Client: The target is Ycf54 from Phaeophyceae: MKIKKSVTTTYYFILASDKFLLKDEPLEEVLRERVQHYQRVEKSIDFWLVQSPQFYTSDEFSYLRINLPNISECTAIISTEKSFITWLKLRFNNVAVGHFLAPTNEIPNPLGSY

The starting nanobody, numbered sequentially: DVQLVESGGGLVQPGGSLRLSCAASESIFRFGGMAWYRQGPGEQRELVAVIWSKGQTTYADSVKGRFTISRDNAKNMVYLLMSNLRPEDTAVYYCNRLASPPWGQGTQVTVSS

Here is the predicted structure of the unmutated complex.
């Protein structure tokens, strides 16, 4: 039985406005330090910065859009490593946090952007 | 659409140099680090270098001192200057932001006598 075509994986995220994540907070510094750590331990990148993330338009996240109504001006950090996302939430605190399964009919591309 | 076009690869002798170029759409270029990756025959794609919006760079240990990543924000270009090339640098080289799909076609670099 082959499963390589439709393997569904849990993705974890933080999400906030572009202004908060990309201008007000030192996100790039945090990501730079994590990349440097991954290089030292020879670990493959398992996190991604996604502008205007497609998953955010899914109905399951309509509750988040109440607080962040400007969908086209949101940015997510997505990872398959839950602990990293948990740490980011603690560090930034004022971000939405969640997870989703993908690929699915509702979210066919976990890293898609508009 | 997100568009990434890698170029500048080719066949070069050991000790030679090449300069790779990456043309990226402005939407990719606007945020965060841009990176070069490479994938050798039968290997996983690995991170080679990152350049961040403020110009800071991070390099894999295997290329430090030999490769230089740079960016031209006005032209939405990222470059990888490769010097003192070795046979183990043979790979398809890709540019992207922090491993986000989609990937471009890449550009082949072959180091062989």
């Amino acid at each position: 039985m082959k499963i390589k075509k439709s393997v569904t994986t849990t993705y974890y995220f933080i999400l906030a406005s572009d202004k908060f994540l990309l201008k007000d907070e030192p996100l790039e510094e945090v990501l730079r330090e994590r990349v440097q750590h991954y290089q030292r331990v020879e670990k493959s990148i398992d996190f991604w910065l996604v502008q205007s993330p497609q998953f955010y338009t899914s109905d399951e996240f309509s509750y988040l859009r109440i607080n962040l109504p400007n969908i086209s001006e949101c940015t997510a950090i997505i990872s398959t490593e839950k602990s990293f996302i948990t740490w980011l939430k603690l560090r930034f605190n004022n971000v939405a946090v969640g997870h989703f399964l993908a690929p699915t009919n509702e979210i066919p591309n976990p890293l898609g952007s508009y | 659409d997100v568009q990434l076009v890698e170029s500048g690869g080719g066949l070069v002798q050991p000790g030679g140099s090449l300069r790779l170029s990456c043309a990226a759409s402005e939407s990719i270029f606007r945020f965060g680090g841009m990176a070069w990756y490479r994938q050798g025959p039968g290997e996983q794609r690995e991170l080679v270098a990152v350049i961040w919006s403020k110009g800071q760079t991070t390099y894999a240990d295997s290329v430090k001192g030999r490769f230089t990543i740079s960016r031209d924000n006005a032209k939405n270009m990222v470059y990888l200057l490769m010097s003192n090339l070795r046979p183990e640098d043979t790979a398809v080289y890709y540019c992207n932001r922090l491993a986000s799909p989609p990937w471009g076609q890449g550009t082949q670099v072959t180091v062989s006598s």

Consultant: Every structure, and every rise, fall or lack of change in binding, is a computational estimate rather than a measurement.

Client: Does mutating the binder's proline 101 to valine, in CDR3, leave binding intact?

Consultant: Yes, predicted binding is essentially untouched. Valine keeps proline's contact with target Leu111 and adds Val50, while binder Ala99 gains a backbone hydrogen bond to target Leu49. The additions bring no clear benefit, so the parent sequence stays.

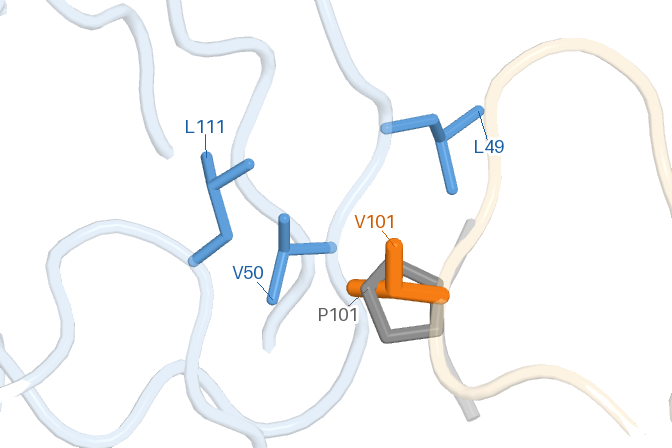
Proline 101 to valine near target Leu49, Val50 and Leu111, old binder overlaid on the new pose, with the old side chain gray, the new orange and target residues blue. These views use one predicted model apiece and draw its polar contacts as dashes; the text goes by what most predictions agree on, which may be fewer bonds.

Client: In CDR2, are serine 53 to arginine and threonine 58 to isoleucine together expected to enhance or reduce affinity?

Consultant: Expected to reduce it, so both are dropped. In the parent sequence, Ser53 hydrogen-bonds to target Glu28 and Thr58 rests against target Gln36. The variant has no reliable pose, and this round cannot separate the two mutations.

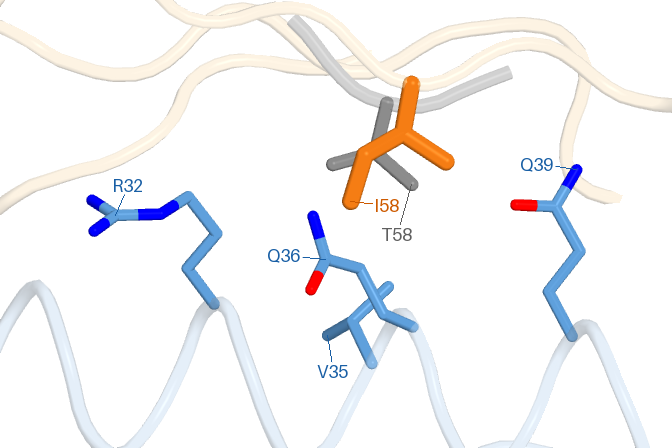
Threonine 58 to isoleucine, with target Arg32, Val35, Gln36 and Gln39.

Client: True or false: threonine 58 to isoleucine alone changes binding very little.

Consultant: True, as predicted, and the parent sequence stands. Isoleucine retains target Gln36 and also reaches Val35. Its neutrality suggests that arginine 53 caused the previous loss, perhaps by being too long for serine's place.

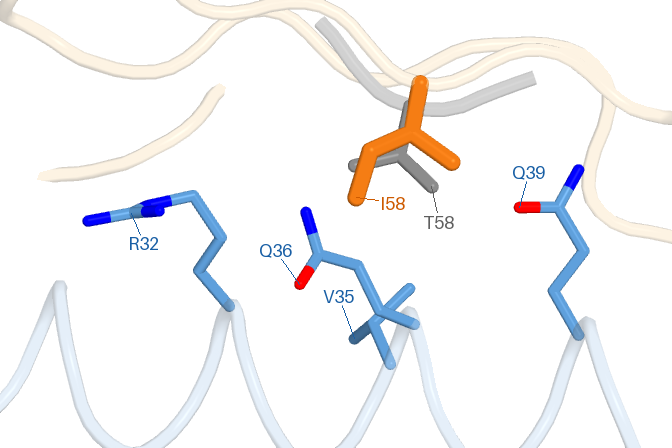
Threonine 58 to isoleucine beside target Arg32, Val35, Gln36 and Gln39.

Client: Gain, loss or no change from glycine 32 to glutamate, in CDR1?

Consultant: A predicted loss, so glycine stays. It only grazes target Glu28, and glutamate yields no dependable pose. Adding bulk and negative charge near an acidic residue is a plausible cause.

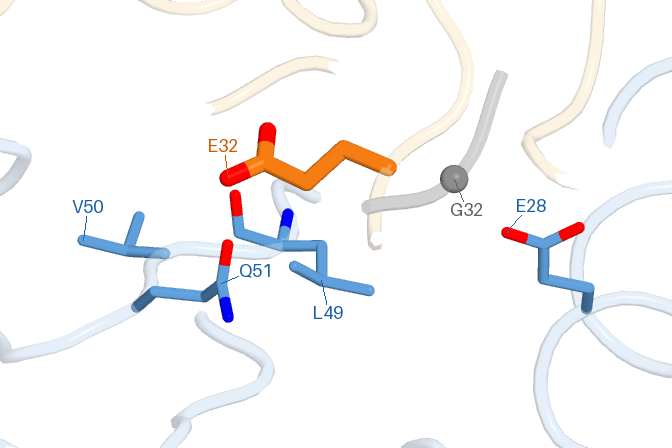
Glycine 32 to glutamate, with target Glu28, Leu49, Val50 and Gln51.

Client: Do glycine 33 to phenylalanine, in CDR1, and serine 53 to aspartate make the binder bind better?

Consultant: No, modelled binding stays about the same, and neither is kept. Where glycine brushes target Glu28, phenylalanine lies against Glu28, Leu31 and Leu49. Aspartate keeps a backbone hydrogen bond to Glu28 but replaces serine's side-chain bond with a nearby like charge. Better packing and repulsion may cancel.

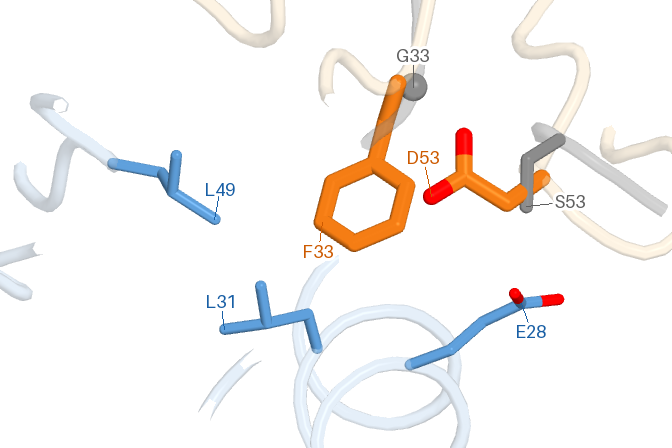
Glycine 33 to phenylalanine and serine 53 to aspartate, with target Glu28, Leu31 and Leu49.

Client: Does tryptophan 52 to asparagine, in CDR2, leave binding intact?

Consultant: Yes, and it improves predicted binding, making this the parent sequence. Tryptophan covers target Glu28, Leu31, Arg32 and Val35, whereas asparagine hydrogen-bonds to Glu29. The binder shifts, bringing its framework Glu46 against target Gln39 and its Leu47 against Val35 and Gln36. The large ring may have been obstructing a better fit.

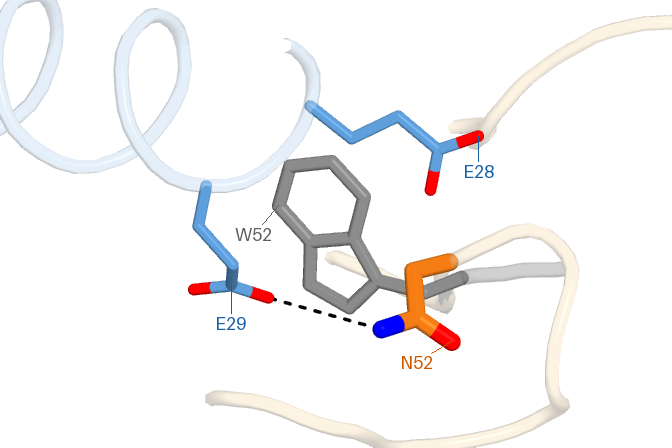
Tryptophan 52 to asparagine near target Glu28 and Glu29, with the old binder overlaid on the new pose.

Client: Is phenylalanine 31 to methionine, in CDR1, expected to enhance or reduce affinity?

Consultant: Expected to reduce it, so phenylalanine remains. Its ring sits against target Leu22 and Lys23, while the methionine variant cannot be placed with confidence. A flexible chain may be a poor substitute for a flat ring here.

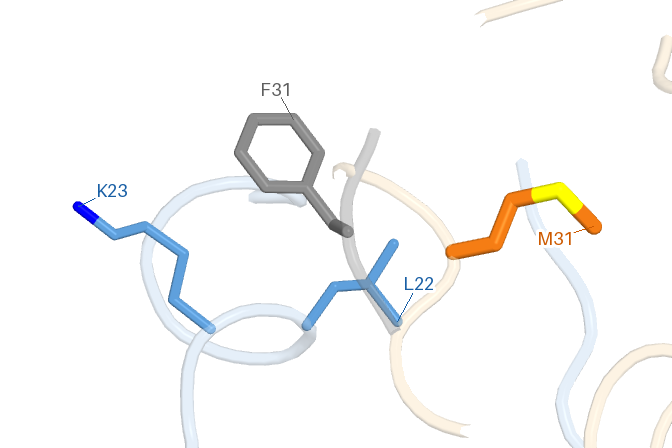
Phenylalanine 31 to methionine, overlaid on the earlier pose near target Leu22 and Lys23.

Client: True or false: phenylalanine 31 to leucine with threonine 58 to leucine changes binding very little.

Consultant: False; computed binding deteriorates sharply, and both are discarded. Phe31 leans on target Leu22 and Lys23, and Thr58 now on Arg32, but the variant has no trustworthy pose. Losing the ring again is a possible cause, though leucine 58 could contribute.

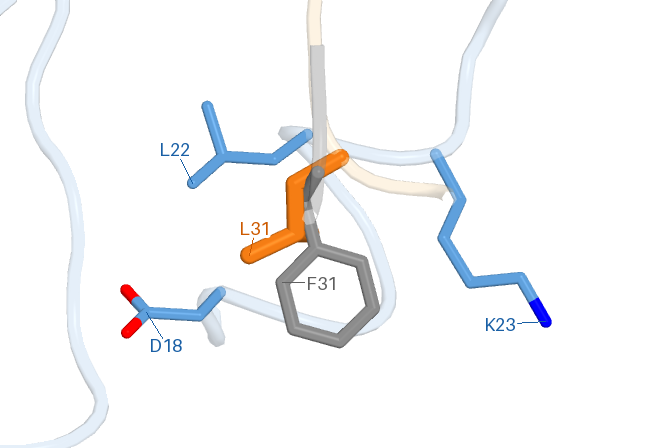
Phenylalanine 31 to leucine, overlaid on the earlier pose near target Asp18, Leu22 and Lys23.

Client: Gain, loss or no change from phenylalanine 31 to tryptophan?

Consultant: A predicted gain, and it joins the parent sequence. Tryptophan keeps target Leu22 and meets Asp18 and Lys19, where phenylalanine meets Lys23. Taken with methionine and leucine, this suggests that a broad aromatic face suits Leu22 and the carbon portions of its charged neighbors.

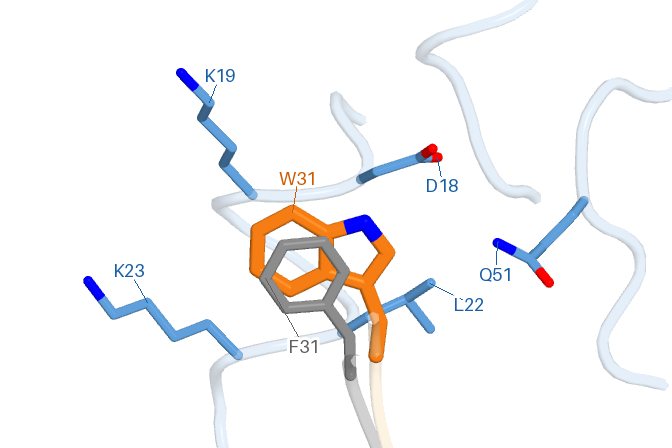
Phenylalanine 31 to tryptophan, with target Asp18, Lys19, Leu22, Lys23 and Gln51.

Client: Do threonine 58 to asparagine and proline 101 to valine improve binding?

Consultant: Yes, predicted binding goes up, and both carry forward. Asparagine preserves threonine's contact with target Arg32 and adds a hydrogen bond to Gln36. Valine touches target Leu111, whereas proline in this pose lies against Trp48 and Val50. Valine's earlier neutrality came in a different pose, so neither mutation can take sole credit.

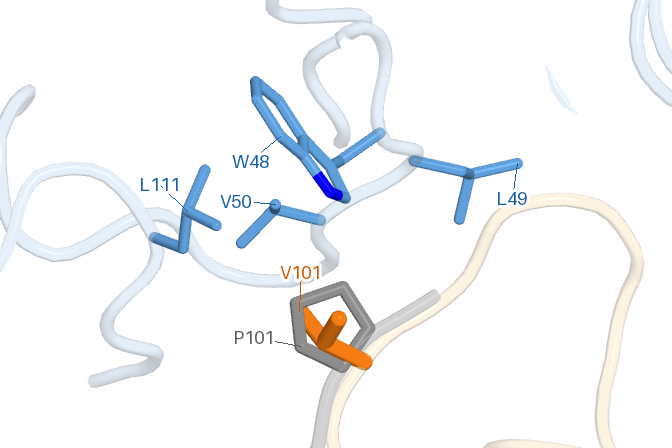
Proline 101 to valine, with target Trp48, Leu49, Val50 and Leu111.

Client: Do serine 27 to leucine, in CDR1, and asparagine 52 to leucine leave binding intact?

Consultant: No, they severely impair predicted binding, and neither is retained. Ser27 makes a backbone hydrogen bond with target Gln51, and Asn52 by now only skims Glu25 and Glu28. No credible pose emerges for the variant. Greasy side chains may suit these polar surroundings poorly, but either mutation could be responsible.

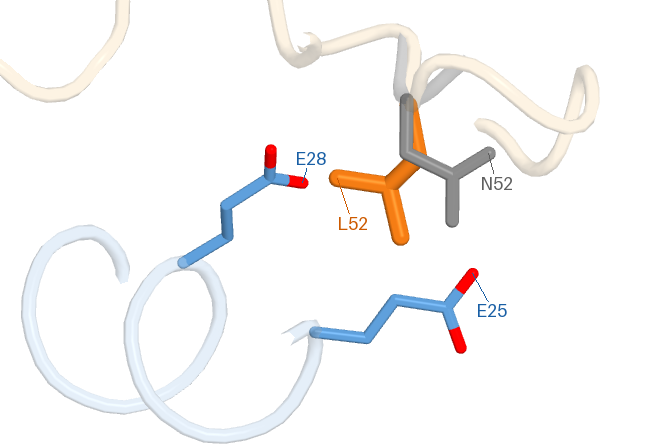
Asparagine 52 to leucine, overlaid on the earlier pose near target Glu25 and Glu28.

Client: Is arginine 97 to glutamine, in CDR3, expected to enhance or reduce affinity?

Consultant: Expected to reduce it greatly, so arginine stays. It has only glancing contact with target Leu22, Leu49 and Gln51, yet glutamine leaves the pose uncertain. Those light contacts don't explain so large a loss; arginine might support the loop's shape or supply useful charge.

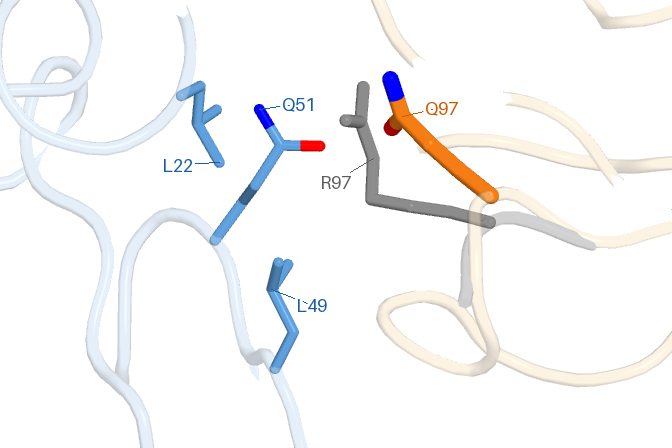
Arginine 97 to glutamine, overlaid on the earlier pose near target Leu22, Leu49 and Gln51.

Client: True or false: glycine 33 to alanine changes binding very little.

Consultant: False; modelled binding improves, and alanine enters the parent sequence. Its methyl group turns a faint touch on target Glu28 into a snug contact, while binder Ala99 trades target Phe47 for Leu31. Alanine may fill a small gap and steady the backbone.

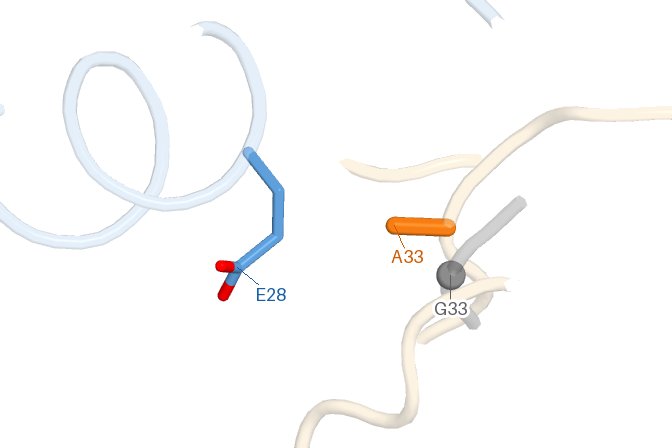
Glycine 33 to alanine beside target Glu28.

Client: Gain, loss or no change from serine 100 to glycine, in CDR3?

Consultant: No predicted change, and serine is kept. Its hydrogen bond to the backbone of target Leu49 dwindles to a light touch, while binder Ala99 moves from target Leu31 to Phe47 and Trp48. That bond seems dispensable, or the rearrangement compensates.

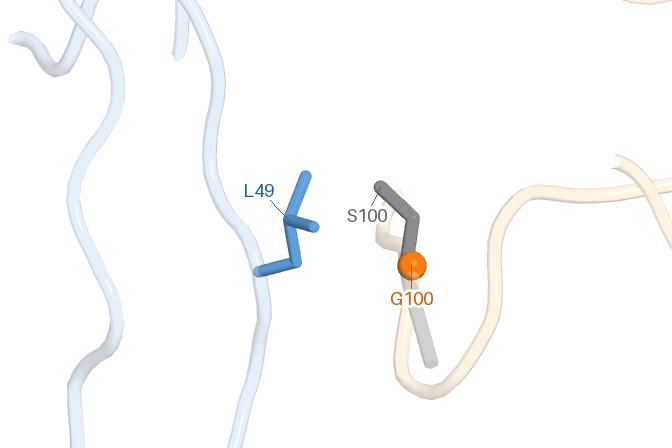
Serine 100 to glycine beside target Leu49.

Client: Does alanine 33 to arginine make the binder bind better?

Consultant: No, it is predicted to bind far worse, so alanine remains. Arginine keeps contact with target Glu28, adds a backbone hydrogen bond there and forms a salt bridge with Glu29. However, it also approaches target Arg32, and binder Trp31 loses target Asp18. Repulsion and disturbed packing may outweigh the salt bridge.

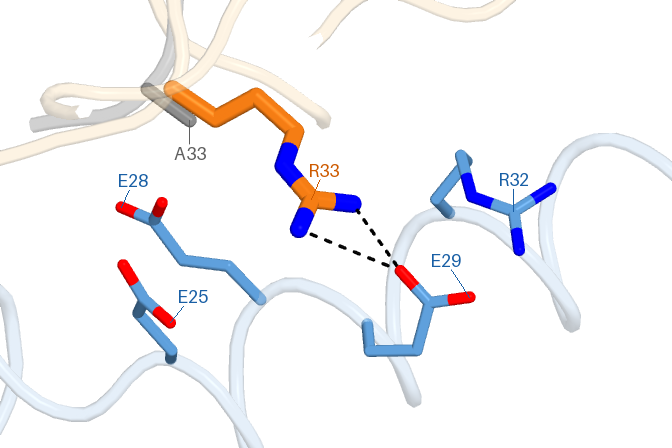
Alanine 33 to arginine, with target Glu25, Glu28, Glu29 and Arg32.

Client: Does returning asparagine 52 to tryptophan leave binding intact?

Consultant: No, computed binding falls steeply, and asparagine is retained. Unlike the lightly engaged asparagine, tryptophan spreads over target Glu28, Leu31, Arg32 and Val35. But the pose shifts, and binder Trp31 leaves target Asp18, Lys19 and Lys23, picking up Leu49. More contact at one position apparently costs a better fit elsewhere.

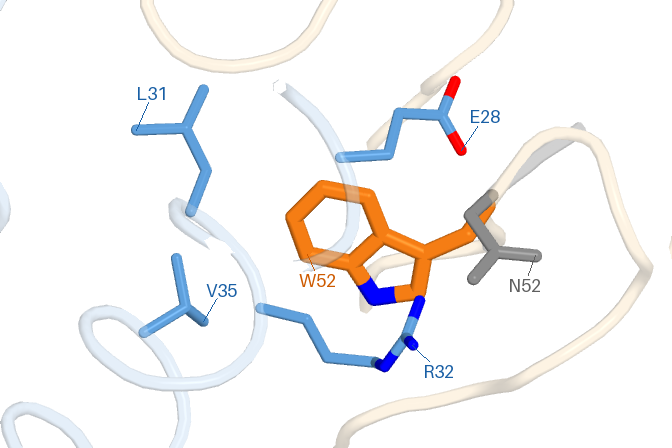
Asparagine 52 to tryptophan near target Glu28, Leu31, Arg32 and Val35, with the old binder overlaid on the new pose.

Client: Which design comes out best overall?

Consultant: The one carrying Trp31, Ala33, Asn52, Asn58 and Val101. It is predicted to bind far better than the start, with a confidently modelled interface: DVQLVESGGGLVQPGGSLRLSCAASESIFRWGAMAWYRQGPGEQRELVAVINSKGQTNYADSVKGRFTISRDNAKNMVYLLMSNLRPEDTAVYYCNRLASVPWGQGTQVTVSS

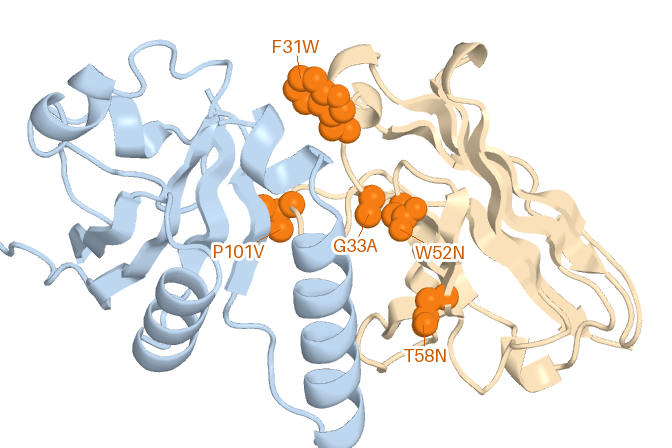
The final complex, with the target pale blue, the binder pale orange and side chains that differ from the start as orange spheres.

Client: What does this target want from a binder?

Consultant: The predictions favor a large aromatic at binder position 31, ideally tryptophan, against target Asp18, Lys19, Leu22 and Lys23. They favor alanine at 33 against target Glu28, and compact polar residues in CDR2: Asn52, which seems to permit the preferred pose, Ser53 bonding to target Glu25, and Asn58 bonding to target Gln36. Binder Leu47 and Val50 add nonpolar contact with target Val35 and Arg32, respectively.

In CDR3, they favor keeping Arg97, which in the final model lies along target Leu49 and hydrogen-bonds to Gln51. Binder Leu98 and Ala99 cover target Leu31, Ala99 pairs backbones with target Leu49, and Val101 rests on target Trp48 and Leu111. Position 100 tolerates serine or glycine.

They disfavor methionine at 31, glutamate at 32, arginine at 33, tryptophan at 52 and glutamine at 97. Arginine at 53 and leucine at 27, 31, 52 or 58 are suspect, though seen only in pairs. An added contact or salt bridge is worth judging by what happens to the rest of the interface.